The target is a PTS EIIA type-4 domain-containing protein from Thermoanaerobacteraceae, or possibly one domain of it, with the sequence: MNFLSKVVYKFVWRLSMIRLIVTGHGKFASGLINVVDFIVGKQENLIGIEFNNQDLATYSEQIENIIKDANKNNDSVVILTDLIGGTPFRISSSISAKYNNVYVVTGANIPMLIEALFNRENYDISNFVNYIIKMGKNGIESLDSLLNQKGGTSDGI

The starting design is a 66-residue minibinder with the sequence: RVDFSLYSAEEVRLFRQQQQIGSRVVANEGKEAYAADSREFLRHAEGFHRQYPGNAVIAELMRDLQ

The two are predicted to dock like this:
């Protein structure tokens, strides 16, 4: 890469963002985004795509159009899906194999999405994906598990 | 990375335009379009800098291009 291209590449990279797509069956995407809108307000670069049994070519095109727009700005795309092995996951995974800037995370929940929105500027993309997976998992607890954590060393008498 | 919340809506629009031209420059290195894309990138950067001389990000770009 010559001198001019190195300068330009550094500038382009400094302006790059992480875009979030939430996609799943029925109202999964709109439901999660509505909760986020209610708790923390409207967020930019967060798009929901519902899978409502439309034909797969149409569904794929909806996702790919966002990725093409992201590529204009050298942005990364992280796709958050509902169910491992479901159509949103399988289609998103297929698409991610065609692009070097697309990442797929399944099993999305509210804690994962909130942490993604507030930390997407704080991490490189590889560490970001690992971080939001961890936060999604950490947000899943039973009451009994939480009470044991507060007790810590309480084994009963 | 640049925090866009520090800039006006017009400055953000100019950043995104500059970035899009820059992405073409990098993608077209070694191709026929590279020279024209590079000239467009420089021209747009100069215009952006003239319009917003206090913008540190574009000023740094102009310095790096010298």
């Amino acid at each position: 890469m010559n001198f001019l291209s190195k300068v330009v590449y550094k500038f382009v990279w400094r302006l790059s963002m992480i875009r979030l797509i939430v996609t799943g069956h029925g109202k999964f995407a709109s439901g999660l985004i509505n909760v986020v809108d209610f708790i923390v307000g409207k967020q930019e670069n967060l798009i929901g795509i519902e899978f409502n049994n439309q034909d797969l070519a149409t569904y794929s095109e909806q996702i790919e159009n966002i990725i093409k727009d992201a590529n204009k700005n050298n942005d990364s795309v992280v796709i958050l899906t509902d169910l491992i092995g479901g159509t949103p996951f399988r289609i998103s995974s297929s698409i991610s194999a065609k692009y070097n800037n697309v990442y797929v995370v399944t099993g999305a929940n509210i804690p994962m999405l909130i942490e993604a929105l507030f930390n997407r500027e704080n991490y490189d993309i590889s560490n970001f994906v690992n971080y939001i997976i961890k936060m999604g998992k950490n947000g899943i607890e039973s009451l009994d598990s939480l009470l044991n954590q507060k007790g810590g060393t309480s084994d009963g008498i | 990375r640049v925090d866009f919340s520090l800039y006006s809506a017009e400055e953000v629009r100019l950043f995104r335009q500059q970035q899009q031209i820059g992405s073409r420059v990098v993608a077209n290195e070694g191709k026929e379009a590279y020279a024209a894309d590079s000239r467009e990138f420089l021209r747009h950067a100069e215009g952006f800098h003239r319009q917003y001389p206090g913008n540190a990000v574009i000023a740094e770009l102009m310095r790096d291009l010298q």

The site centers on the target's N-terminal helix, which presents the hydrophobic side chains V7, V8, F11, V12 and L15 near the basic K10 and R14. Beside it lies a polar patch running from N71 to D75. The binder's first helix spans both regions, with F15 and Q18 on the target helix and R16, Q19 and Q20 reaching the polar patch. Its other two helices cover more of the hydrophobic face, and its N-terminal loop runs along target residues R14 to M17. All structures and binding effects described here are computed rather than measured.

The first candidate carries Q19A, and predicted binding is essentially unchanged. The glutamine lies against target V12, L15 and N73 and hydrogen-bonds to their backbones, whereas alanine touches only L15. Binder R1 also loses its bond to the backbone of target S16. The glutamine's bonds may do little more than repay the cost of taking an amide out of water. The starting design remains the running best.

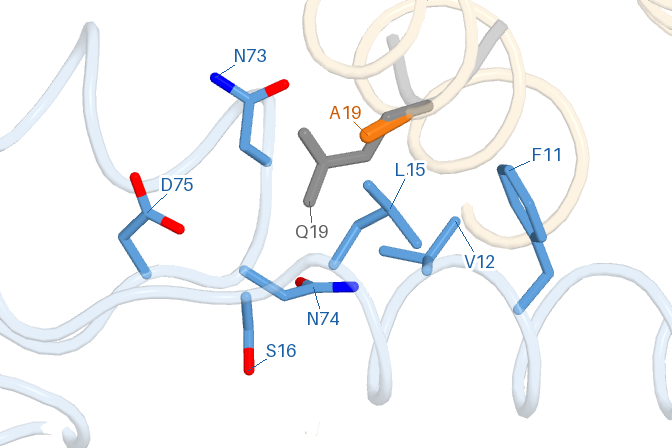
Binder substitution Q19A, with the old side chain in gray, the new one in orange, and target residues including V12, L15 and N73 in blue. Throughout, dashed lines are the polar contacts of just the one model drawn; the text counts only contacts that most of the models share.

Combining F15V, Q19Y, V57W and E60Y is strongly disfavored by the calculation. No reliable placement of the binder emerges, so its new contacts are unknown. The substitutions remove the charge that pairs with target R14, shrink a side chain resting on target L15 and introduce bulky aromatics, but none can be blamed individually.

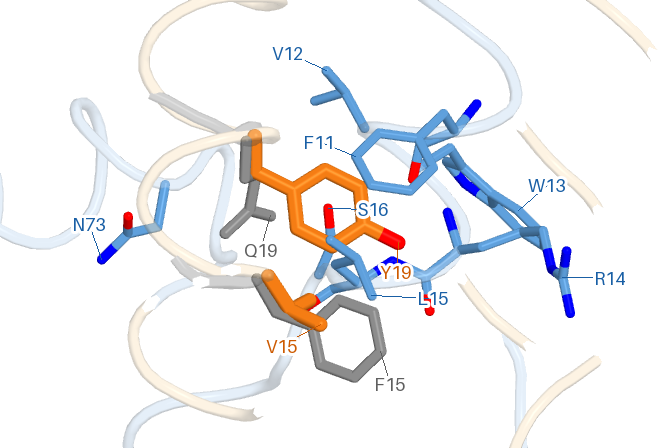
Q19Y and F15V near target F11, V12, L15 and N73, with the variant superposed on the earlier design's pose.

With F15L alone, predicted binding is improved. The phenylalanine contacts target L15, while the leucine reaches both L15 and F11, suggesting that a branched aliphatic group fits between them better than a flat ring. Binder R16, Q19 and Q20 also gain contacts with target N73, including a main-chain hydrogen bond from R16. This candidate becomes the running best.

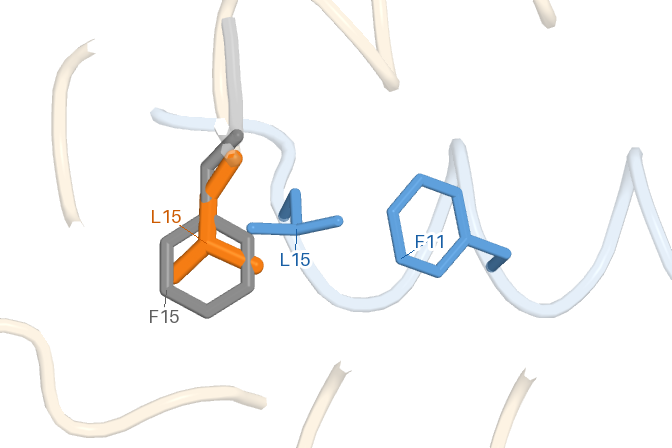
F15L beside target F11 and L15.

On that background, R1H is expected to hurt. The arginine, which now rests on target W13, gives way to a histidine that hydrogen-bonds to the backbone of target S16. Although binder D64 gains a salt bridge to target K10, binder L15 leaves target F11, and binder R16 and Q19 lose hydrogen bonds to target N73 and L15, respectively. These losses plausibly outweigh the gains, and the substitution is dropped.

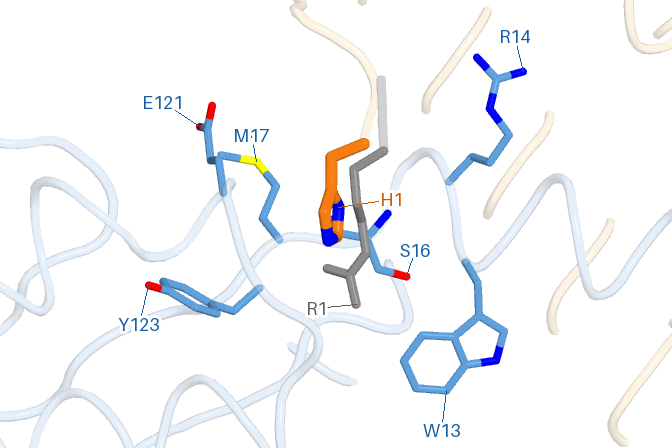
R1H with target W13, R14 and S16.

Q20R sharply reduces predicted binding. The glutamine sits against target K72 and N73 and hydrogen-bonds to the latter, but the arginine variant yields no trustworthy complex for comparison. The contacts therefore leave this result unexplained.

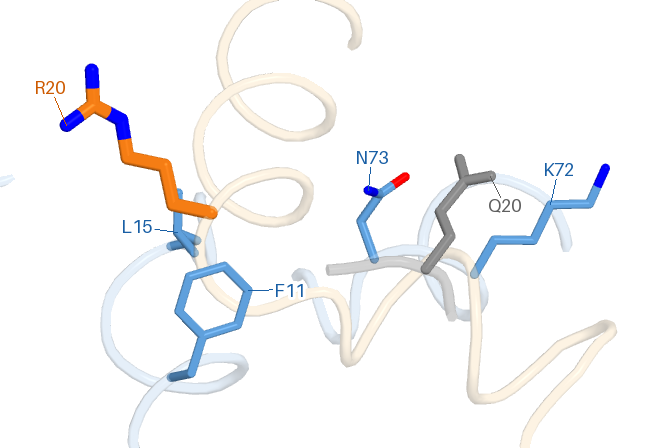
Q20R near target K72 and N73, with the variant overlaid on the earlier design's pose.

The next substitution, Q18L, is favored by the calculation. Both side chains contact target F11, so the likely difference is chemical: leucine offers the aromatic ring a wholly nonpolar surface and has no amide to desolvate. A salt bridge also forms between binder D64 and target K10. The running best now carries F15L and Q18L.

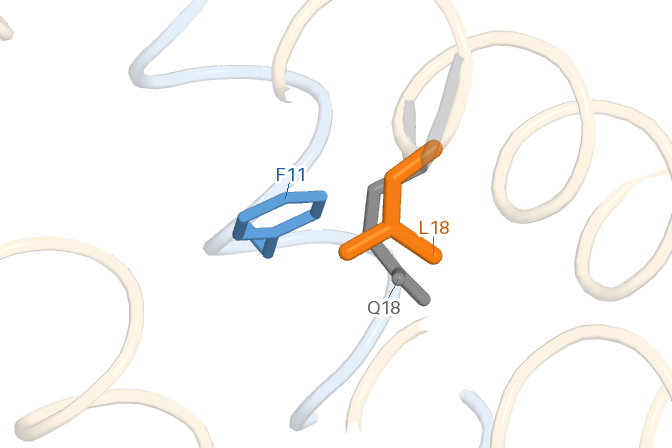
Q18L against target F11.

A candidate bearing R1W, S23K, E29N and L65M is expected to hurt binding severely. The tryptophan finds no stable partner in place of target W13, and the lysine trades serine's hydrogen bond to the backbone of target K72 for contact with V12. The asparagine only grazes the target's N-terminus, where glutamate bonds to N2, while the methionine meets target L4 instead of V7. Binder F4 also leaves target M17. With so much changing together, the responsible substitution cannot be identified.

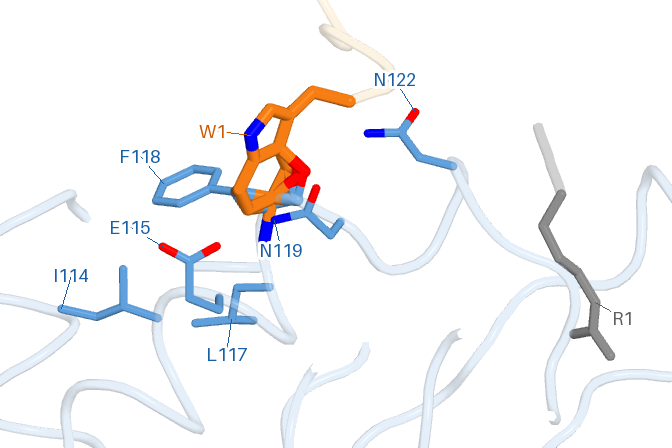
R1W with target residues including E115, F118 and N119, the old binder being superposed on the new pose.

Predicted binding is also greatly reduced by the set F4N, R16Y, Q19M and L65F, for which the binding geometry is uncertain. In the running best, F4 covers target L15 and M17, R16 forms a salt bridge with target D75, Q19 bonds to the target backbone, and L65 meets target V7. The replacements discard much of this chemistry, which may account for their joint effect.

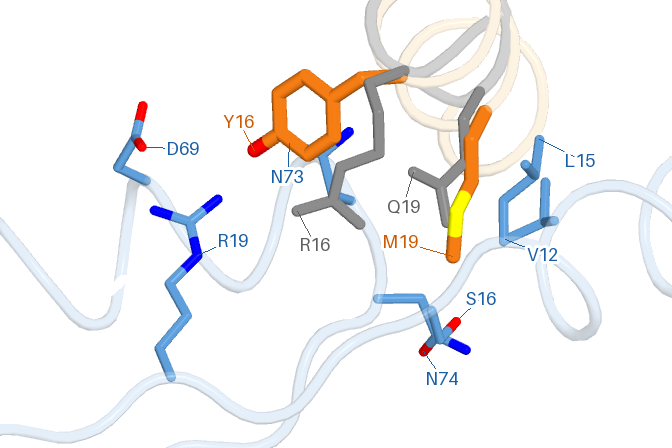
Q19M and R16Y near target V12, L15 and N73, with the variant placed on the earlier design's pose.

Taken alone, Q19M is strongly disfavored. Methionine preserves the packing against target V12, L15 and N73 but makes none of the glutamine's hydrogen bonds. Since alanine gives up such bonds without apparent cost, their absence is an insufficient explanation. More telling may be that binder R16 loses its hydrogen bonds to target L15 and N73 and its contact with M17, as though a long nonpolar neighbor displaces it.

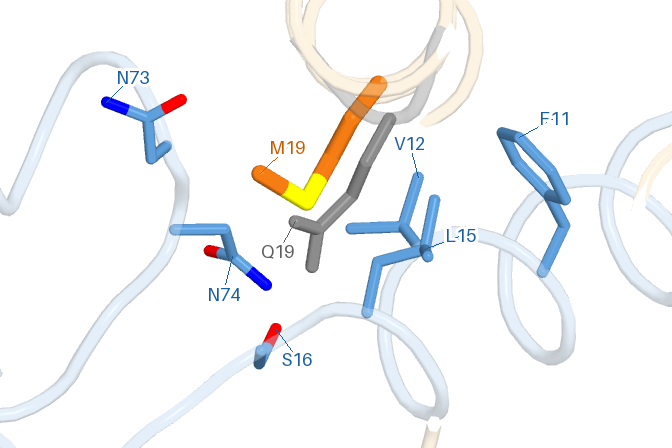
Q19M among target V12, L15 and N73.

S23N brings a large reduction in predicted binding. Like the serine, the asparagine hydrogen-bonds to the backbone of target K72, and it adds contact with target V12. Nothing in these contacts accounts for the penalty, and the running best keeps its serine.

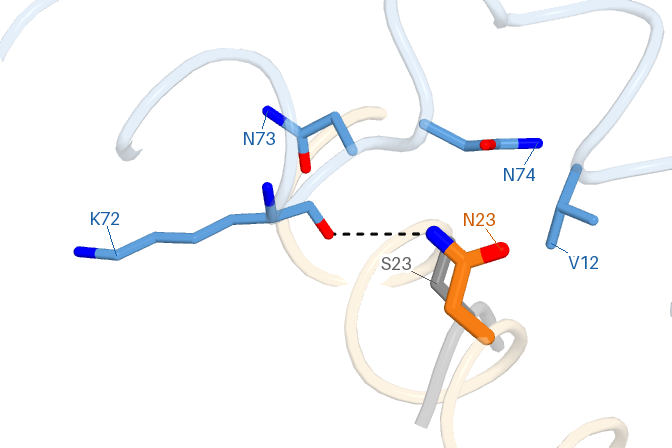
S23N with target V12, K72 and N73.

When Q19A is made again, now alongside F15L and Q18L, predicted binding stays about level. Alanine gives up the hydrogen bonds but touches target F11, V12 and L15, while binder V2 and V25 lose contact with target L15 and V8, respectively. In contrast to the methionine variant, binder R16 keeps its interactions, which may be why the smaller residue is tolerated. The running best is unchanged.

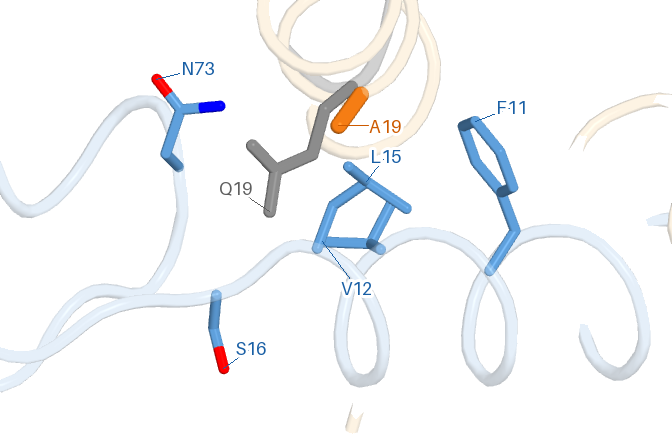
Q19A beside target F11, V12 and L15.

The calculation disfavors Q20E. Glutamate has nearly the shape of glutamine and still lies against target K72, but both the packing and the hydrogen bond with target N73 disappear. No salt bridge to the lysine forms in return. A side chain able to donate a hydrogen bond may thus suit this position better than a negative charge.

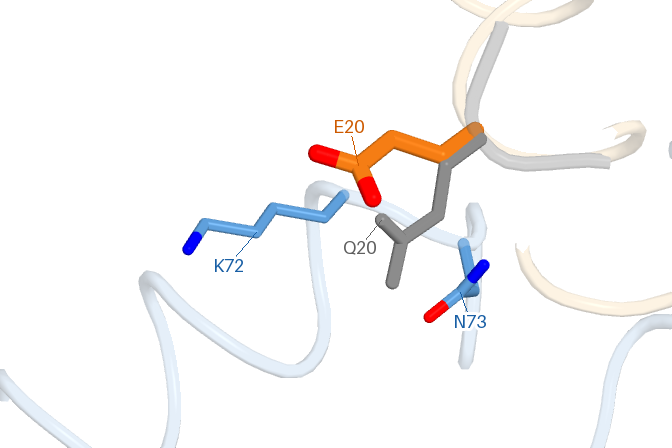
Q20E next to target K72 and N73.

Q20R, repeated on the current running best, leaves predicted binding roughly unchanged. Arginine retains the glutamine's contacts, including the hydrogen bond to target N73, and adds a salt bridge to target D69. Proximity to the positive target residues R19 and K72 may cancel that gain, and the substitution is not kept. Only Q18L separates this candidate from the earlier Q20R, so the earlier penalty may reflect the background or uncertain placement more than arginine itself.

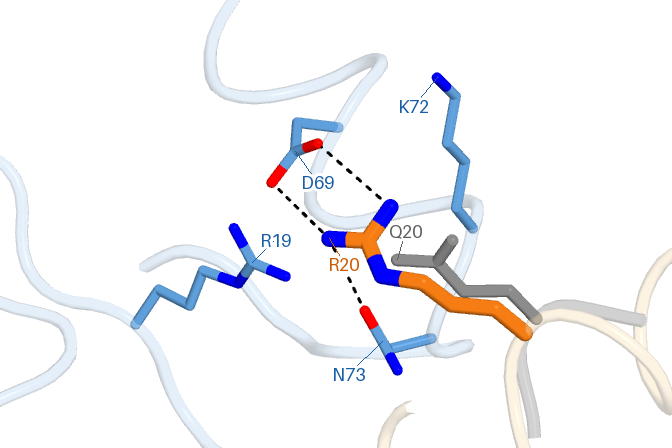
Q20R among target R19, D69, K72 and N73.

Shortening an acidic side chain through E29D is expected neither to help nor to hurt. Aspartate maintains the hydrogen bonds to target N2 and exchanges contact with target M1 for packing and a hydrogen bond at S5. The trade appears even, and glutamate stays.

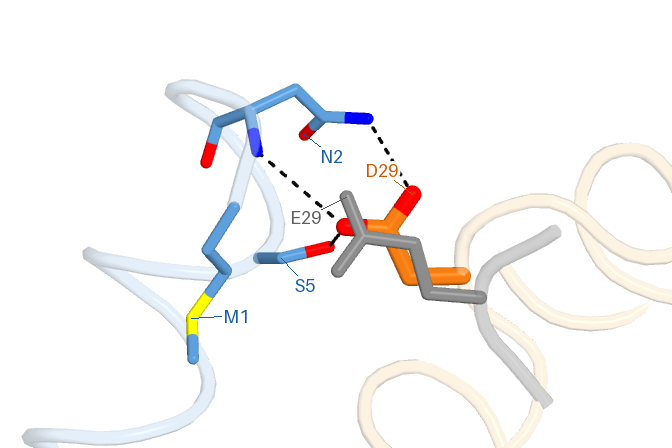
E29D at target M1, N2 and S5.

Together, V2E, Q19K, Y34M and S38V are heavily disfavored. The new glutamate and lysine form salt bridges with target R14 and D75, respectively, but the main-chain pairing between binder position 2 and target R14 is lost. So are the tyrosine's hydrogen bonds to target N2 and S5, and those from binder R16 to target L15 and N73. Position 38 remains marginal to the interface. The added charge pairs apparently fail to compensate, although the individual effects cannot be separated.

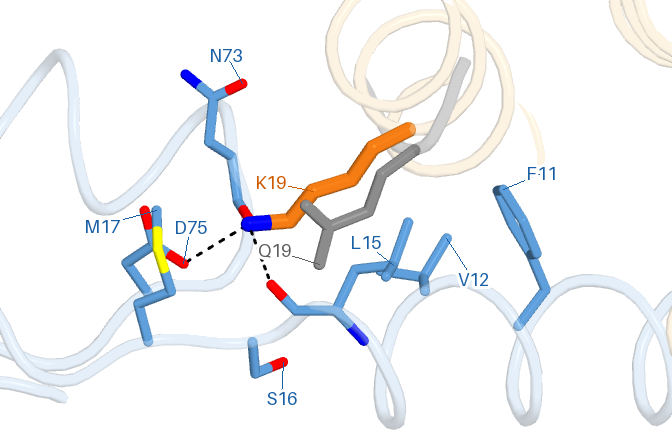
Q19K with target L15, N73 and D75.

V57W reduces predicted binding. Valine contacts only target F11, whereas tryptophan spreads across F11, R14 and L15. At the same time, binder V2 loses its main-chain bond and packing with target R14, and binder R1 moves from target W13 to E121. The indole seems to compete with the binder's own N-terminal loop for this surface, and it is not retained.

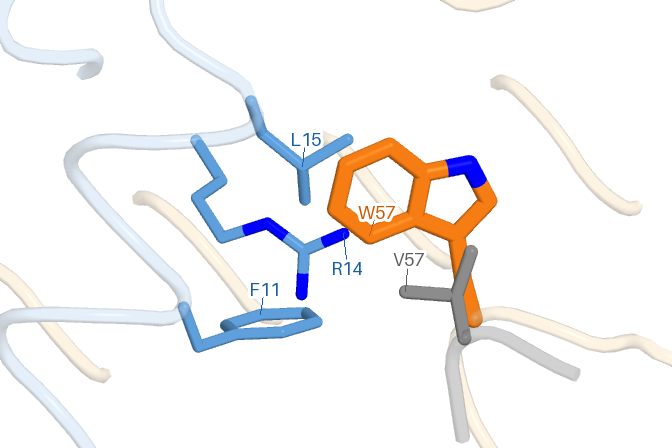
V57W against target F11, R14 and L15.

S23R is expected to hurt considerably. Arginine keeps the bond to the backbone of target K72, adds hydrogen bonds to N73 and lies along N73 and N74. Elsewhere, binder L15 separates from target L15, and binder R16 loses its main-chain bond to target N73. The long side chain may gain its local contacts by shifting the first helix.

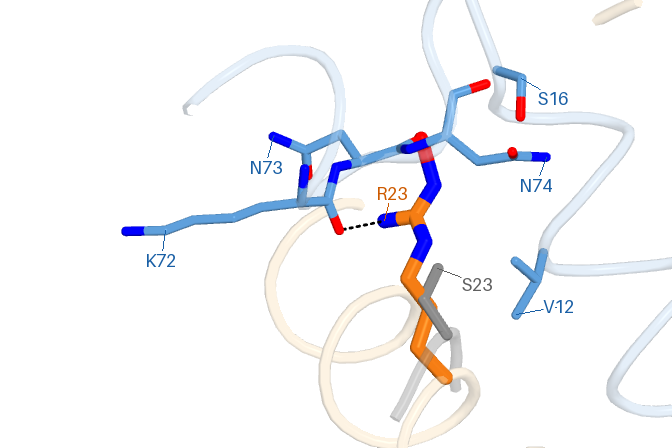
S23R beside target K72, N73 and N74.

The combination of R1H, Q19A, S23N and K31E is favored by the calculation and becomes the running best. Where arginine simply rests on target W13, histidine contacts W13 and R14 and hydrogen-bonds to S16 and the W13 backbone. Alanine keeps only the contact with target L15. Asparagine touches target V12 and bonds to the backbone of N71 as well as K72. Position 31 has no persistent target contact before or after, and binder V25 leaves target V8.

Singly, R1H is disfavored, S23N strongly disfavored and Q19A neutral, so these separate results do not anticipate the outcome. One possibility is that a small residue at position 19 lets the asparagine, a helical turn away, settle against the polar patch. No candidate isolates that pair or K31E, however, and the improvement belongs to the set.

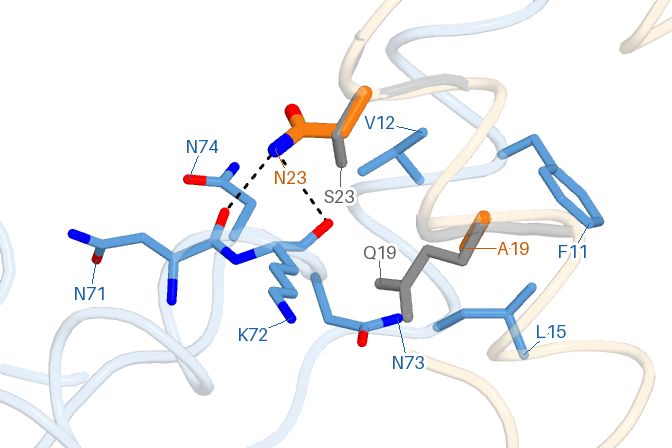
Q19A and S23N with target V12, L15, N71 and K72.

This candidate is the overall best, carrying R1H, F15L, Q18L, Q19A, S23N and K31E. Its interface is modelled with confidence, and its predicted binding is greatly improved over the start. Its sequence is: HVDFSLYSAEEVRLLRQLAQIGNRVVANEGEEAYAADSREFLRHAEGFHRQYPGNAVIAELMRDLQ

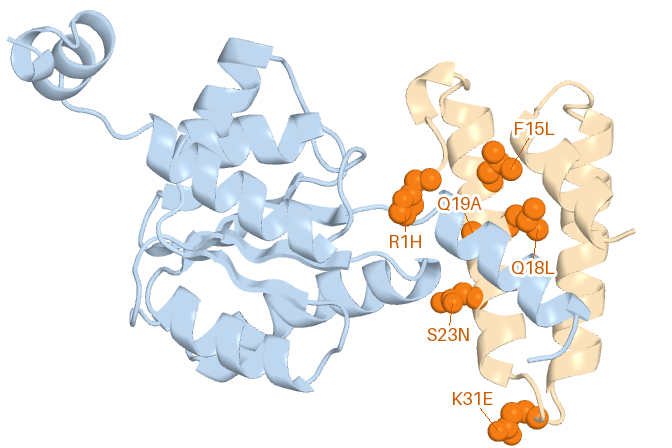
The whole final complex, with the target in pale blue, the binder in pale orange and the side chains that differ from the start as orange spheres.

Against this target, the predictions favor a hydrophobic center bordered by well-placed polar groups. Leucines at binder positions 15 and 18, both against target F11, have the clearest support because each is favored as a single substitution. Binder V26, F41, V57, L61 and L65 complete the nonpolar cover of the target helix, and F4 extends it to target M17. Around this center, binder R16 pairs with target D75 and bonds to L15 and N73, while position 20 appears to prefer a side chain that hydrogen-bonds to N73. The best design also sets acidic E60 and D64 against the target helix's basic residues, and holds the target's N-terminus with Y34 and an acid of either length at position 29.

The predictions disfavor added bulk that gains local contacts while neighboring ones are lost, as with arginine at binder position 23 or tryptophan at 57. They also disfavor methionine at 19, where glutamine or alanine serves, and glutamate at 20. The hydrogen bonds of binder R16 and the main-chain pairing of binder V2 with target R14 appear worth preserving, since their loss repeatedly accompanies reduced predicted binding. Histidine at position 1 and asparagine at 23 are favored only in the company of A19 and E31, so the calculations support carrying these four binder residues together.